Fitting a nanobody to a DUF5071 protein

A largely helical surface that mixes nonpolar and charged side chains posed a two-sided chemical problem. A binder had to cover the nonpolar groups closely enough to exclude water, while leaving the charged ones either solvated or paired. The surface belonged to a DUF5071 domain-containing protein from Flavobacterium, and the binder was a 112-residue nanobody. Every structure and binding effect described here was predicted by computer, not measured.

Target sequence: MNNEDLIPRDKEDLDFIERLKNKSIIEIKEIIPRLLVWLQDGNWPQATPIMKYFQPHVNEIDSELVEILKGNDPSWKYHIINGLLKNSPAKLNENLIAVLRELAQNPSIADQEEEINLLSEEVLNDLE

Starting nanobody: EVQLVESGGGLVQAGGSLRLSCVASGITIGNDLMAWYRQPPGNERDWVATIIGSFPAYADSVKGRFTVSRDNAKNTLYLQMNSLEPEDTATYYCWDFDNDIWGQGTLVTVSS

Predicted starting complex, target first:
């Protein structure tokens, strides 16, 4: 199976979902950043199945998530925190907790305008 | 026991219409991500349509002709198929992503 078949081709493509559903994180490691791009806008229909796929695996993809959370796109951060981290059945590892603390305590102006600091604090408080 | 059961297939002439049903039991389909796939004779299974909540999406080959919908009161997913062509001949399968279950399929034959 070609890894390109596991990524949406455009905003109308939902055919990839069946092929992705049963893949392990190890099998798809190289394309994880390309799948996470689809979480930039919560209105894209591809966001929902990709969130559902990744929710139980947040600790396995922590480095990819931390890179986004340290970046410059507050909307993307919102969907990562609200869609993946808040709703994950996994207990968040130390790397994810550390980046959430940084966002809660030292948000950029852009992050504050999207309330990323407040959302990060909410997730941290639910862990306790 | 969880299962999906498709029905509504049959023989229809080109240009005709059919409505397929997929009735779920053992689960409530609610807002599950659900899809229709079809397997033409001698070919691999092809994606037809997906519904996420109330948002539908379609393969190019069926856009404008097919409509996916659900009725939560009846716990049923539907596929309305209009302007049928012989190339639509296939066994049609219902899939629930959230529960990872497939129905057994219903055969649609479109004669010219």
């Amino acid at each position: 199976m070609n890894n390109e078949d596991l990524i949406p081709r455009d905003k109308e493509d939902l055919d990839f979902i069946e092929r992705l559903k049963n893949k392990s994180i190890i099998e798809i490691k190289e394309i994880i950043p390309r799948l996470l791009v689809w979480l930039q806008d919560g209105n894209w229909p591809q966001a929902t199945p990709i969130m559902k796929y990744f929710q139980p695996h947040v600790n396995e993809i922590d480095s990819e998530l931390v890179e986004i959370l340290k970046g410059n796109d507050p909307s993307w951060k919102y969907h990562i925190i609200n869609g993946l981290l808040k709703n994950s059945p996994a207990k968040l590892n130390e790397n994810l907790i550390a980046v959430l603390r940084e966002l809660a305590q030292n948000p950029s102006i852009a992050d504050q305008e999207e309330e990323i600091n407040l959302l990060s604090e909410e997730v941290l408080n639910d862990l306790e | 026991e969880v299962q999906l059961v498709e029905s509504g297939g049959g023989l229809v002439q080109a240009g005709g219409s059919l409505r397929l049903s997929c009735v779920a039991s053992g689960i409530t389909i609610g807002n599950d991500l659900m899809a229709w796939y079809r397997q033409p004779p001698g070919n691999e299974r092809d994606w037809v349509a997906t519904i996420i909540g109330s948002f539908p999406a379609y393969a190019d080959s069926v856009k404008g002709r097919f409509t996916v919908s659900r009725d939560n009161a009846k716990n049923t997913l539907y596929l309305q198929m209009n302007s049928l062509e012989p190339e639509d001949t296939a066994t049609y399968y219902c899939w629930d992503f959230d529960n990872d279950i497939w129905g057994q399929g219903t055969l649609v034959t479109v004669s010219s």

Residues are numbered sequentially along each chain, without an antibody numbering scheme. Every swap was made in the nanobody, and each candidate was built on and compared with the current lead, initially the starting design.

The first candidate carried T50F in CDR2. The starting design had no reliable placement on the target, so Thr50 had no known partner. Predicted affinity fell. The larger, aromatic side chain left the placement unresolved, and there were no contacts to explain the decline.

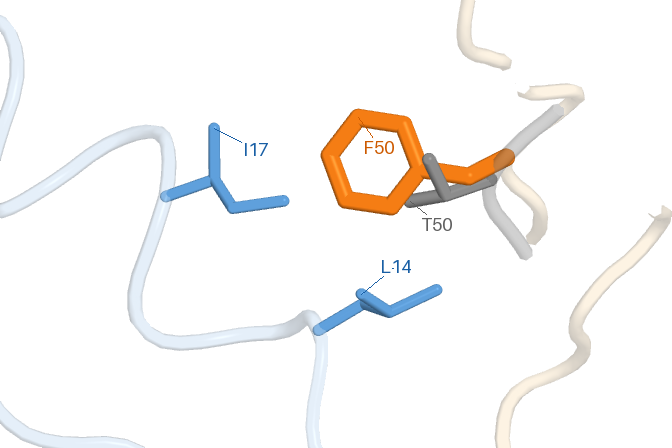
T50F near target Leu14 and Ile17, with the old side chain gray, the new one orange and target residues blue. Throughout, dashed lines are the polar contacts of just the one model drawn; a bond that most other predictions lack is treated as absent in the text.

Next came L33I in CDR1 with two CDR3 swaps, written together as L33I+F97W+D100N. None of the old residues had a defined contact. The combination was predicted to be harmless, but no help either. The nanobody still found no settled position, and the starting design remained the lead.

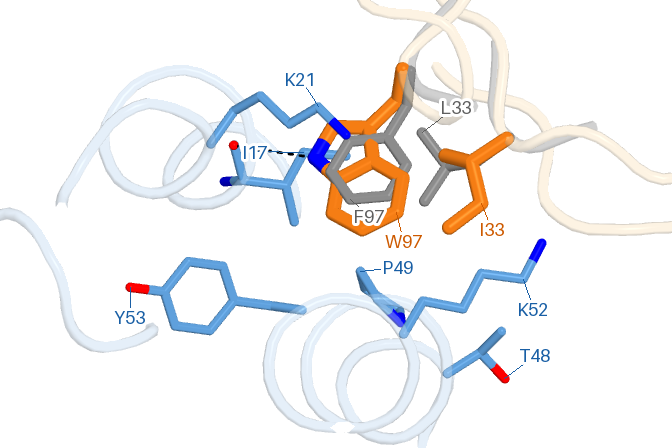
F97W and L33I with target Ile17, Lys21, Thr48, Pro49, Lys52 and Tyr53.

D100N was then tested alone, replacing an acid of unknown contacts with its neutral amide. This candidate scored below the lead in predicted binding. With its placement also uncertain, the cause could not be traced.

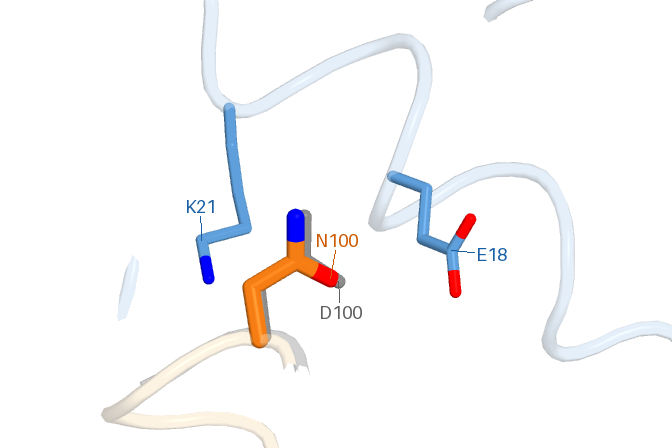
An overlay of D100N with target Glu18 and Lys21.

L33Q+T50G+F97N changed all three CDRs, again at positions without established partners. It was predicted to be harmful. No dependable complex emerged, so the loss of nonpolar surface was only a possible explanation.

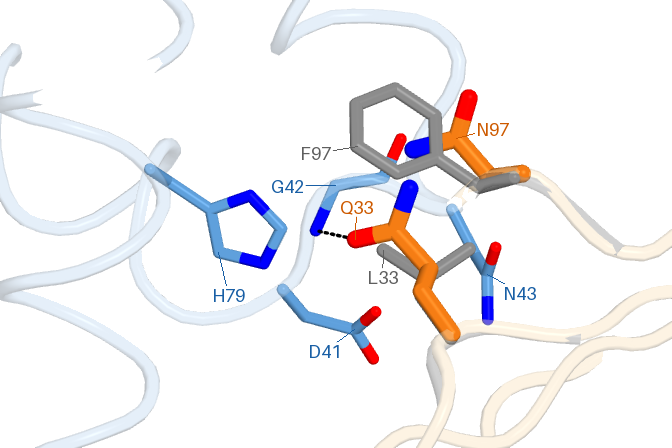
An overlay of F97N and L33Q with target Asp41, Gly42, Asn43 and His79.

Another candidate carried only L33I, exchanging the unplaced Leu33 for its isomer. Predicted affinity rose, and this became the current lead. The complex was now well defined, with nanobody Ile33 resting against target Thr48 and Pro49. Isoleucine branches closer to the backbone than leucine does, and that shape probably suited this shallow patch. Since the earlier triple containing L33I had brought no gain, one or both of its other swaps had apparently masked the benefit.

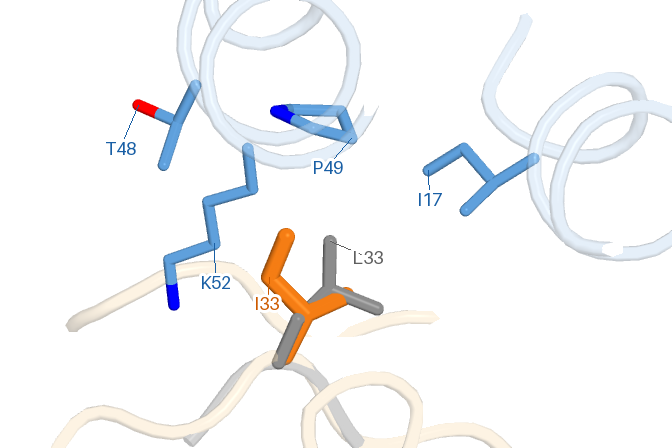
L33I with target Ile17, Thr48, Pro49 and Lys52.

On this lead, T50Y+I52L+D98E altered three interface residues. Nanobody Thr50 touched target Leu14, while Ile52 lay against target Leu14, Pro45, Thr48 and Pro49. In CDR3, Asp98 formed a salt bridge with target Lys52. Predicted affinity fell steeply, and the complex lost its definition. An added ring, a shifted branch or a longer acid could each have spoiled the fit, but their effects could not be separated.

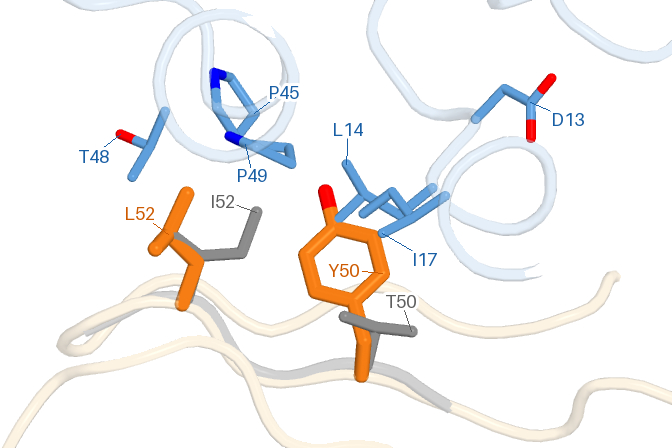
An overlay of I52L and T50Y with target Asp13, Leu14, Ile17, Pro45, Thr48 and Pro49.

T50F was tried again, now with Ile33 present and Thr50 touching target Leu14. The swap was predicted to be helpful and joined the lead. Phe50 reached both Leu14 and Ile17, probably burying more nonpolar surface than threonine could. Elsewhere, nanobody Ile33 gained a contact with target Lys52, and nanobody Ala57 lost one with Leu14. The same swap had been unfavorable in the starting design, which suggested that the ring paid off only once the nanobody was suitably seated.

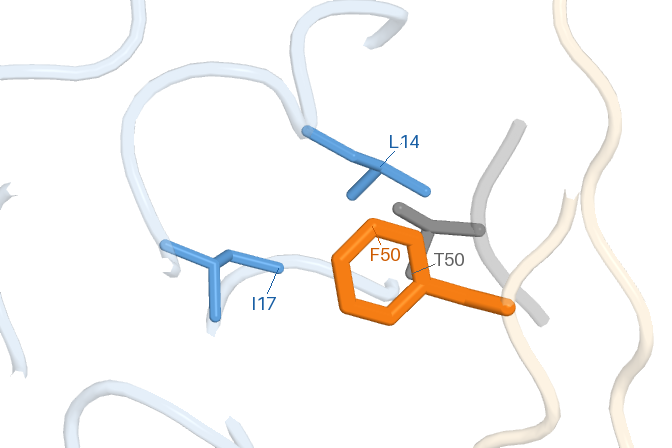
T50F with target Leu14 and Ile17.

D98S put a small, neutral side chain in place of the aspartate that lay against target Lys52 and paired with its charge. The candidate scored far below the lead in predicted binding and could no longer be placed reliably. Serine cannot form a salt bridge, so this single swap pointed to the charge pair as an important anchor.

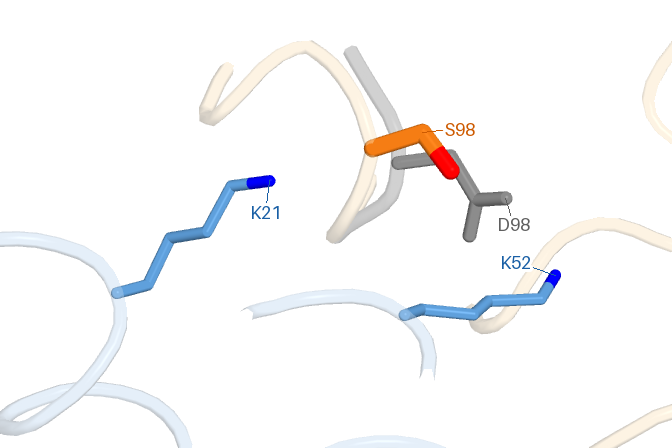
An overlay of D98S with target Lys21 and Lys52.

F55M+F97I replaced two aromatic rings with flexible or branched side chains. In CDR2, Phe55 touched target Pro45. Phe97 spanned target Ile17, Lys21, Pro49 and Lys52, and its backbone made a hydrogen bond to Lys21. Predicted affinity fell sharply, with no clear binding mode remaining. Isoleucine may have been too small to bridge those residues, although the methionine could also have contributed.

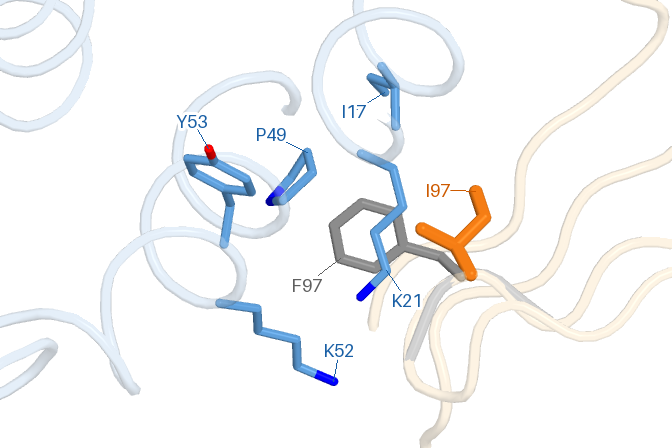
An overlay of F97I with target Ile17, Lys21, Pro49, Lys52 and Tyr53.

In I52S+D100L, the outgoing Ile52 covered target Pro45, Thr48 and Pro49, and Asp100 lay against target Lys21. The pair was predicted to be very harmful, and the placement became uncertain. Serine offered little cover for the prolines, while leucine put a hydrocarbon beside a charged lysine. Either mismatch could have been responsible.

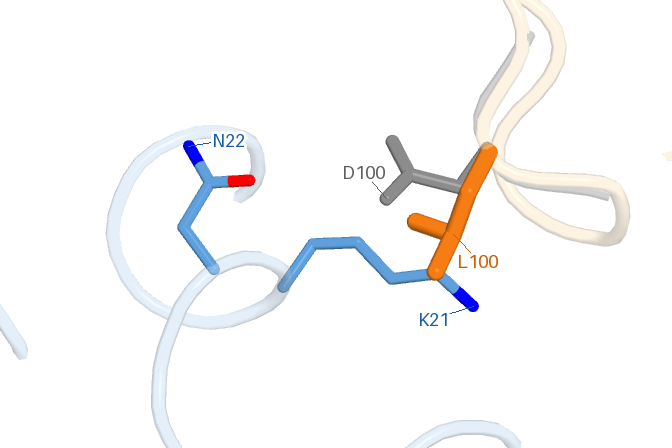
An overlay of D100L with target Lys21 and Asn22.

F50E introduced an acid where the phenylalanine ring met target Leu14 and Ile17. A large fall in predicted affinity followed, and the model gave no trustworthy complex. Burying a carboxylate against two hydrocarbon side chains strips away its water without supplying a partner, which was the likely cost.

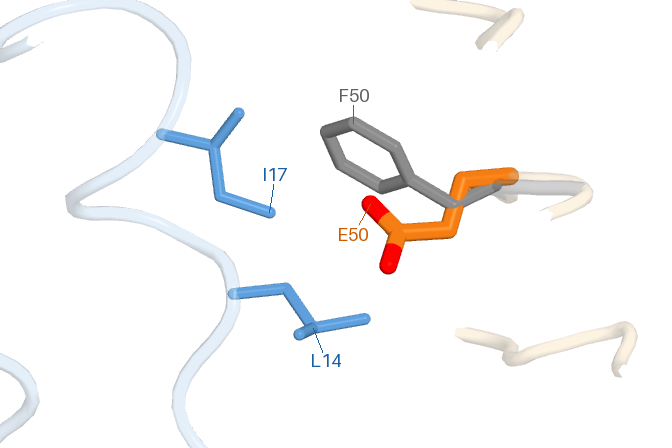
An overlay of F50E with target Leu14 and Ile17.

F97L+D100S changed the ring spanning target Ile17, Lys21, Pro49 and Lys52, along with the acid beside Lys21. In predicted binding it scored far below the lead, without a settled position. Both candidates with an aliphatic residue at position 97 had now fared badly. That was consistent with a need for a broad ring, though each had carried a second swap.

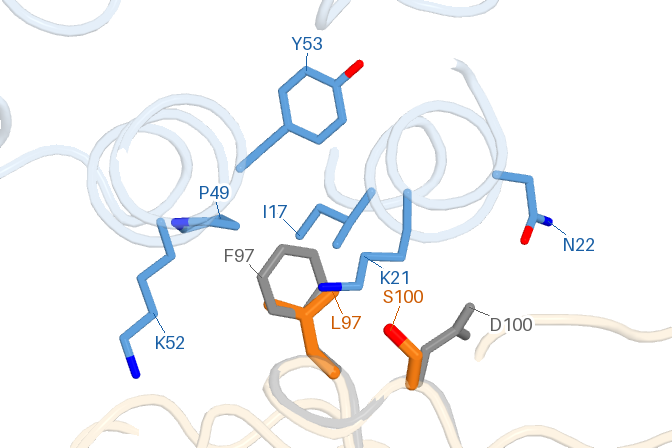
An overlay of F97L and D100S with target Ile17, Lys21, Asn22, Pro49, Lys52 and Tyr53.

F55H+F97Y+D100N revisited Phe55 on target Pro45, Phe97 across target Ile17, Lys21, Pro49 and Lys52, and Asp100 on Lys21. Predicted affinity rose, and all three swaps were carried forward. Tyr97 no longer touched Lys52, but it kept the other contacts and added a hydrogen bond to the backbone of Pro49. Asn100 stayed against Lys21 and hydrogen-bonded to target Asn22, while His55 had no persistent partner. The new polar bonds may have outweighed the lost packing, but no single swap could be credited.

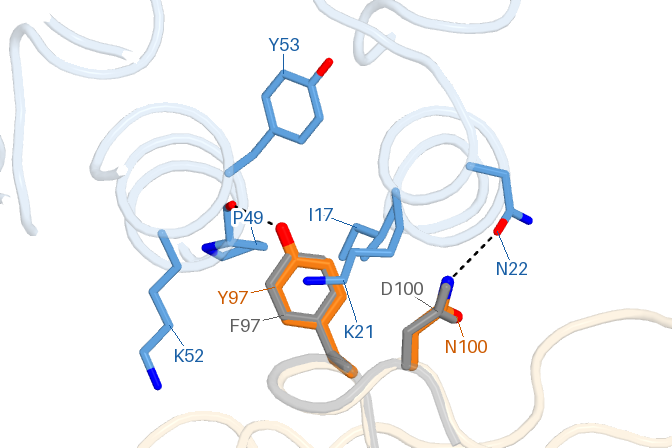
F97Y and D100N with target Ile17, Lys21, Asn22, Pro49, Lys52 and Tyr53.

N31D+P56I lay at the margins: Asn31 in CDR1 only grazed target Lys52, and Pro56 in CDR2 had no lasting contact. The candidate scored above the lead in predicted binding and replaced it. Asp31 still only brushed Lys52, and Ile56 found no partner. Instead, nanobody Trp47 gained a hydrogen bond to target Asp15, and His55 settled onto target Pro45. The Asn100 bond to Asn22 disappeared, as did a salt bridge from nanobody Lys63 to target Glu12. Direct contacts did not explain the gain, which might have reflected a loop adjustment or longer-range attraction to Lys52.

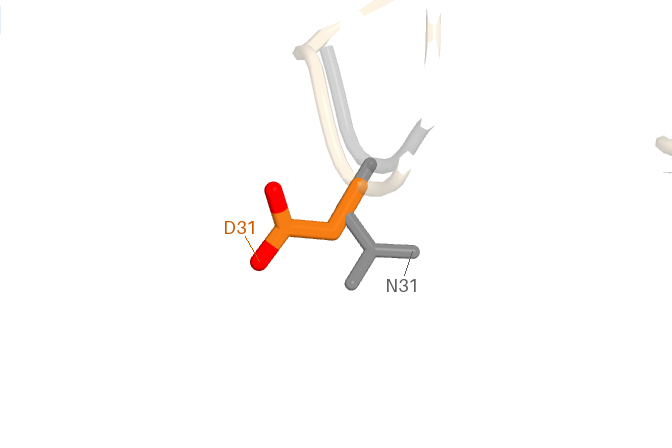
N31D, with no target residue close enough to be drawn.

D32A+I33V+F50L shrank three side chains. Asp32 in CDR1 was just within reach of target Lys52, Ile33 met target Thr48 and Pro49, and Phe50 covered target Leu14 and Ile17. The set was predicted to be strongly harmful and left the complex undefined. Thinner packing at two nonpolar patches was a plausible cause, though the lost charge might also have mattered.

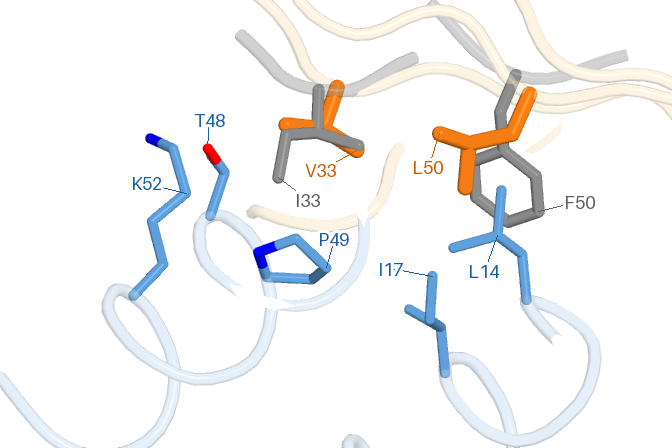
I33V and F50L with target Leu14, Ile17, Thr48, Pro49 and Lys52.

F50T+I52G+H55R reworked CDR2, where Phe50 touched target Leu14 and Ile17, Ile52 touched Pro45 and Thr48, and His55 touched Pro45. Predicted affinity fell a long way, and no reliable placement survived. Threonine at position 50 had supported a defined complex earlier, so suspicion also fell on the missing side chain at 52 and the new charge at 55.

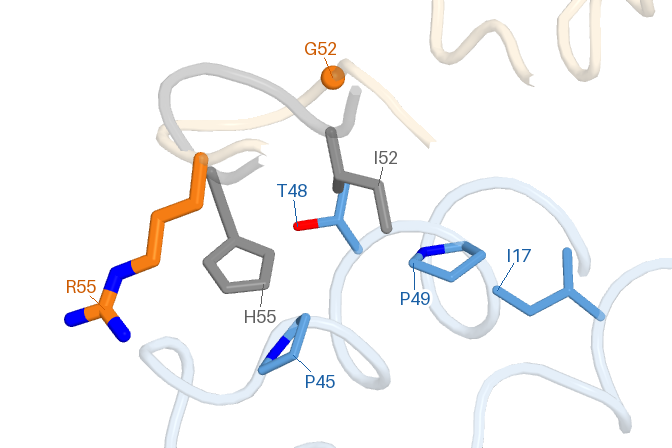
An overlay of H55R and I52G with target Ile17, Pro45, Thr48 and Pro49.

The best design overall therefore carried N31D+L33I+T50F+F55H+P56I+F97Y+D100N. It had a confidently modelled interface and scored far above the start in predicted binding.

Final nanobody: EVQLVESGGGLVQAGGSLRLSCVASGITIGDDIMAWYRQPPGNERDWVAFIIGSHIAYADSVKGRFTVSRDNAKNTLYLQMNSLEPEDTATYYCWDYDNNIWGQGTLVTVSS

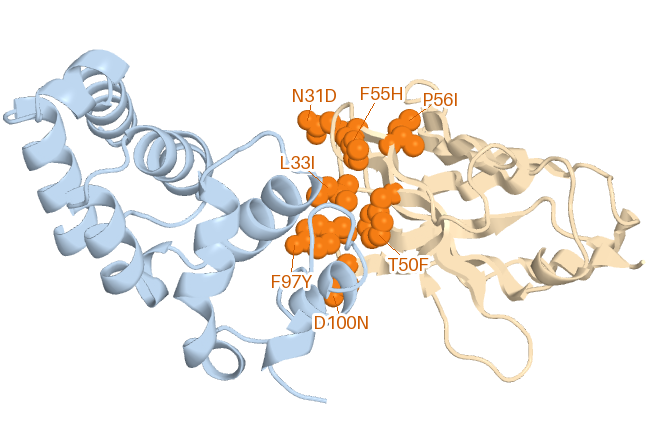
The final complex, with the target pale blue, the nanobody pale orange and side chains that differ from the start as orange spheres.

The predictions favored nonpolar cover for two patches on the target: nanobody Phe50 over Leu14 and Ile17, and nanobody Ile33 and Ile52 over the stretch containing Pro45, Thr48 and Pro49, with His55 at its edge. Between the patches they favored an aromatic ring at position 97, with tyrosine able to bond to the target backbone. At the rim they favored aspartate at 98 for target Lys52, and accommodated aspartate or asparagine at 100 beside target Lys21.

Unvaried nanobody residues completed the modelled interface. Trp47 met target Leu14 and Asp15, and Trp95 lay across target Ile17, Glu18 and Lys21. Tyr37 and Trp102 flanked that glutamate, while Arg45 formed a salt bridge with it. Nanobody Asp46 sat near target Asp15, a possible repulsion that went untested.

The clearest things to avoid, each shown by a single swap, were an acid at position 50 and the loss of the acid at 98. Less certainly, because the swaps came in groups, the predictions also argued against shrinking the side chains at 33 and 52 or giving up the ring at 97.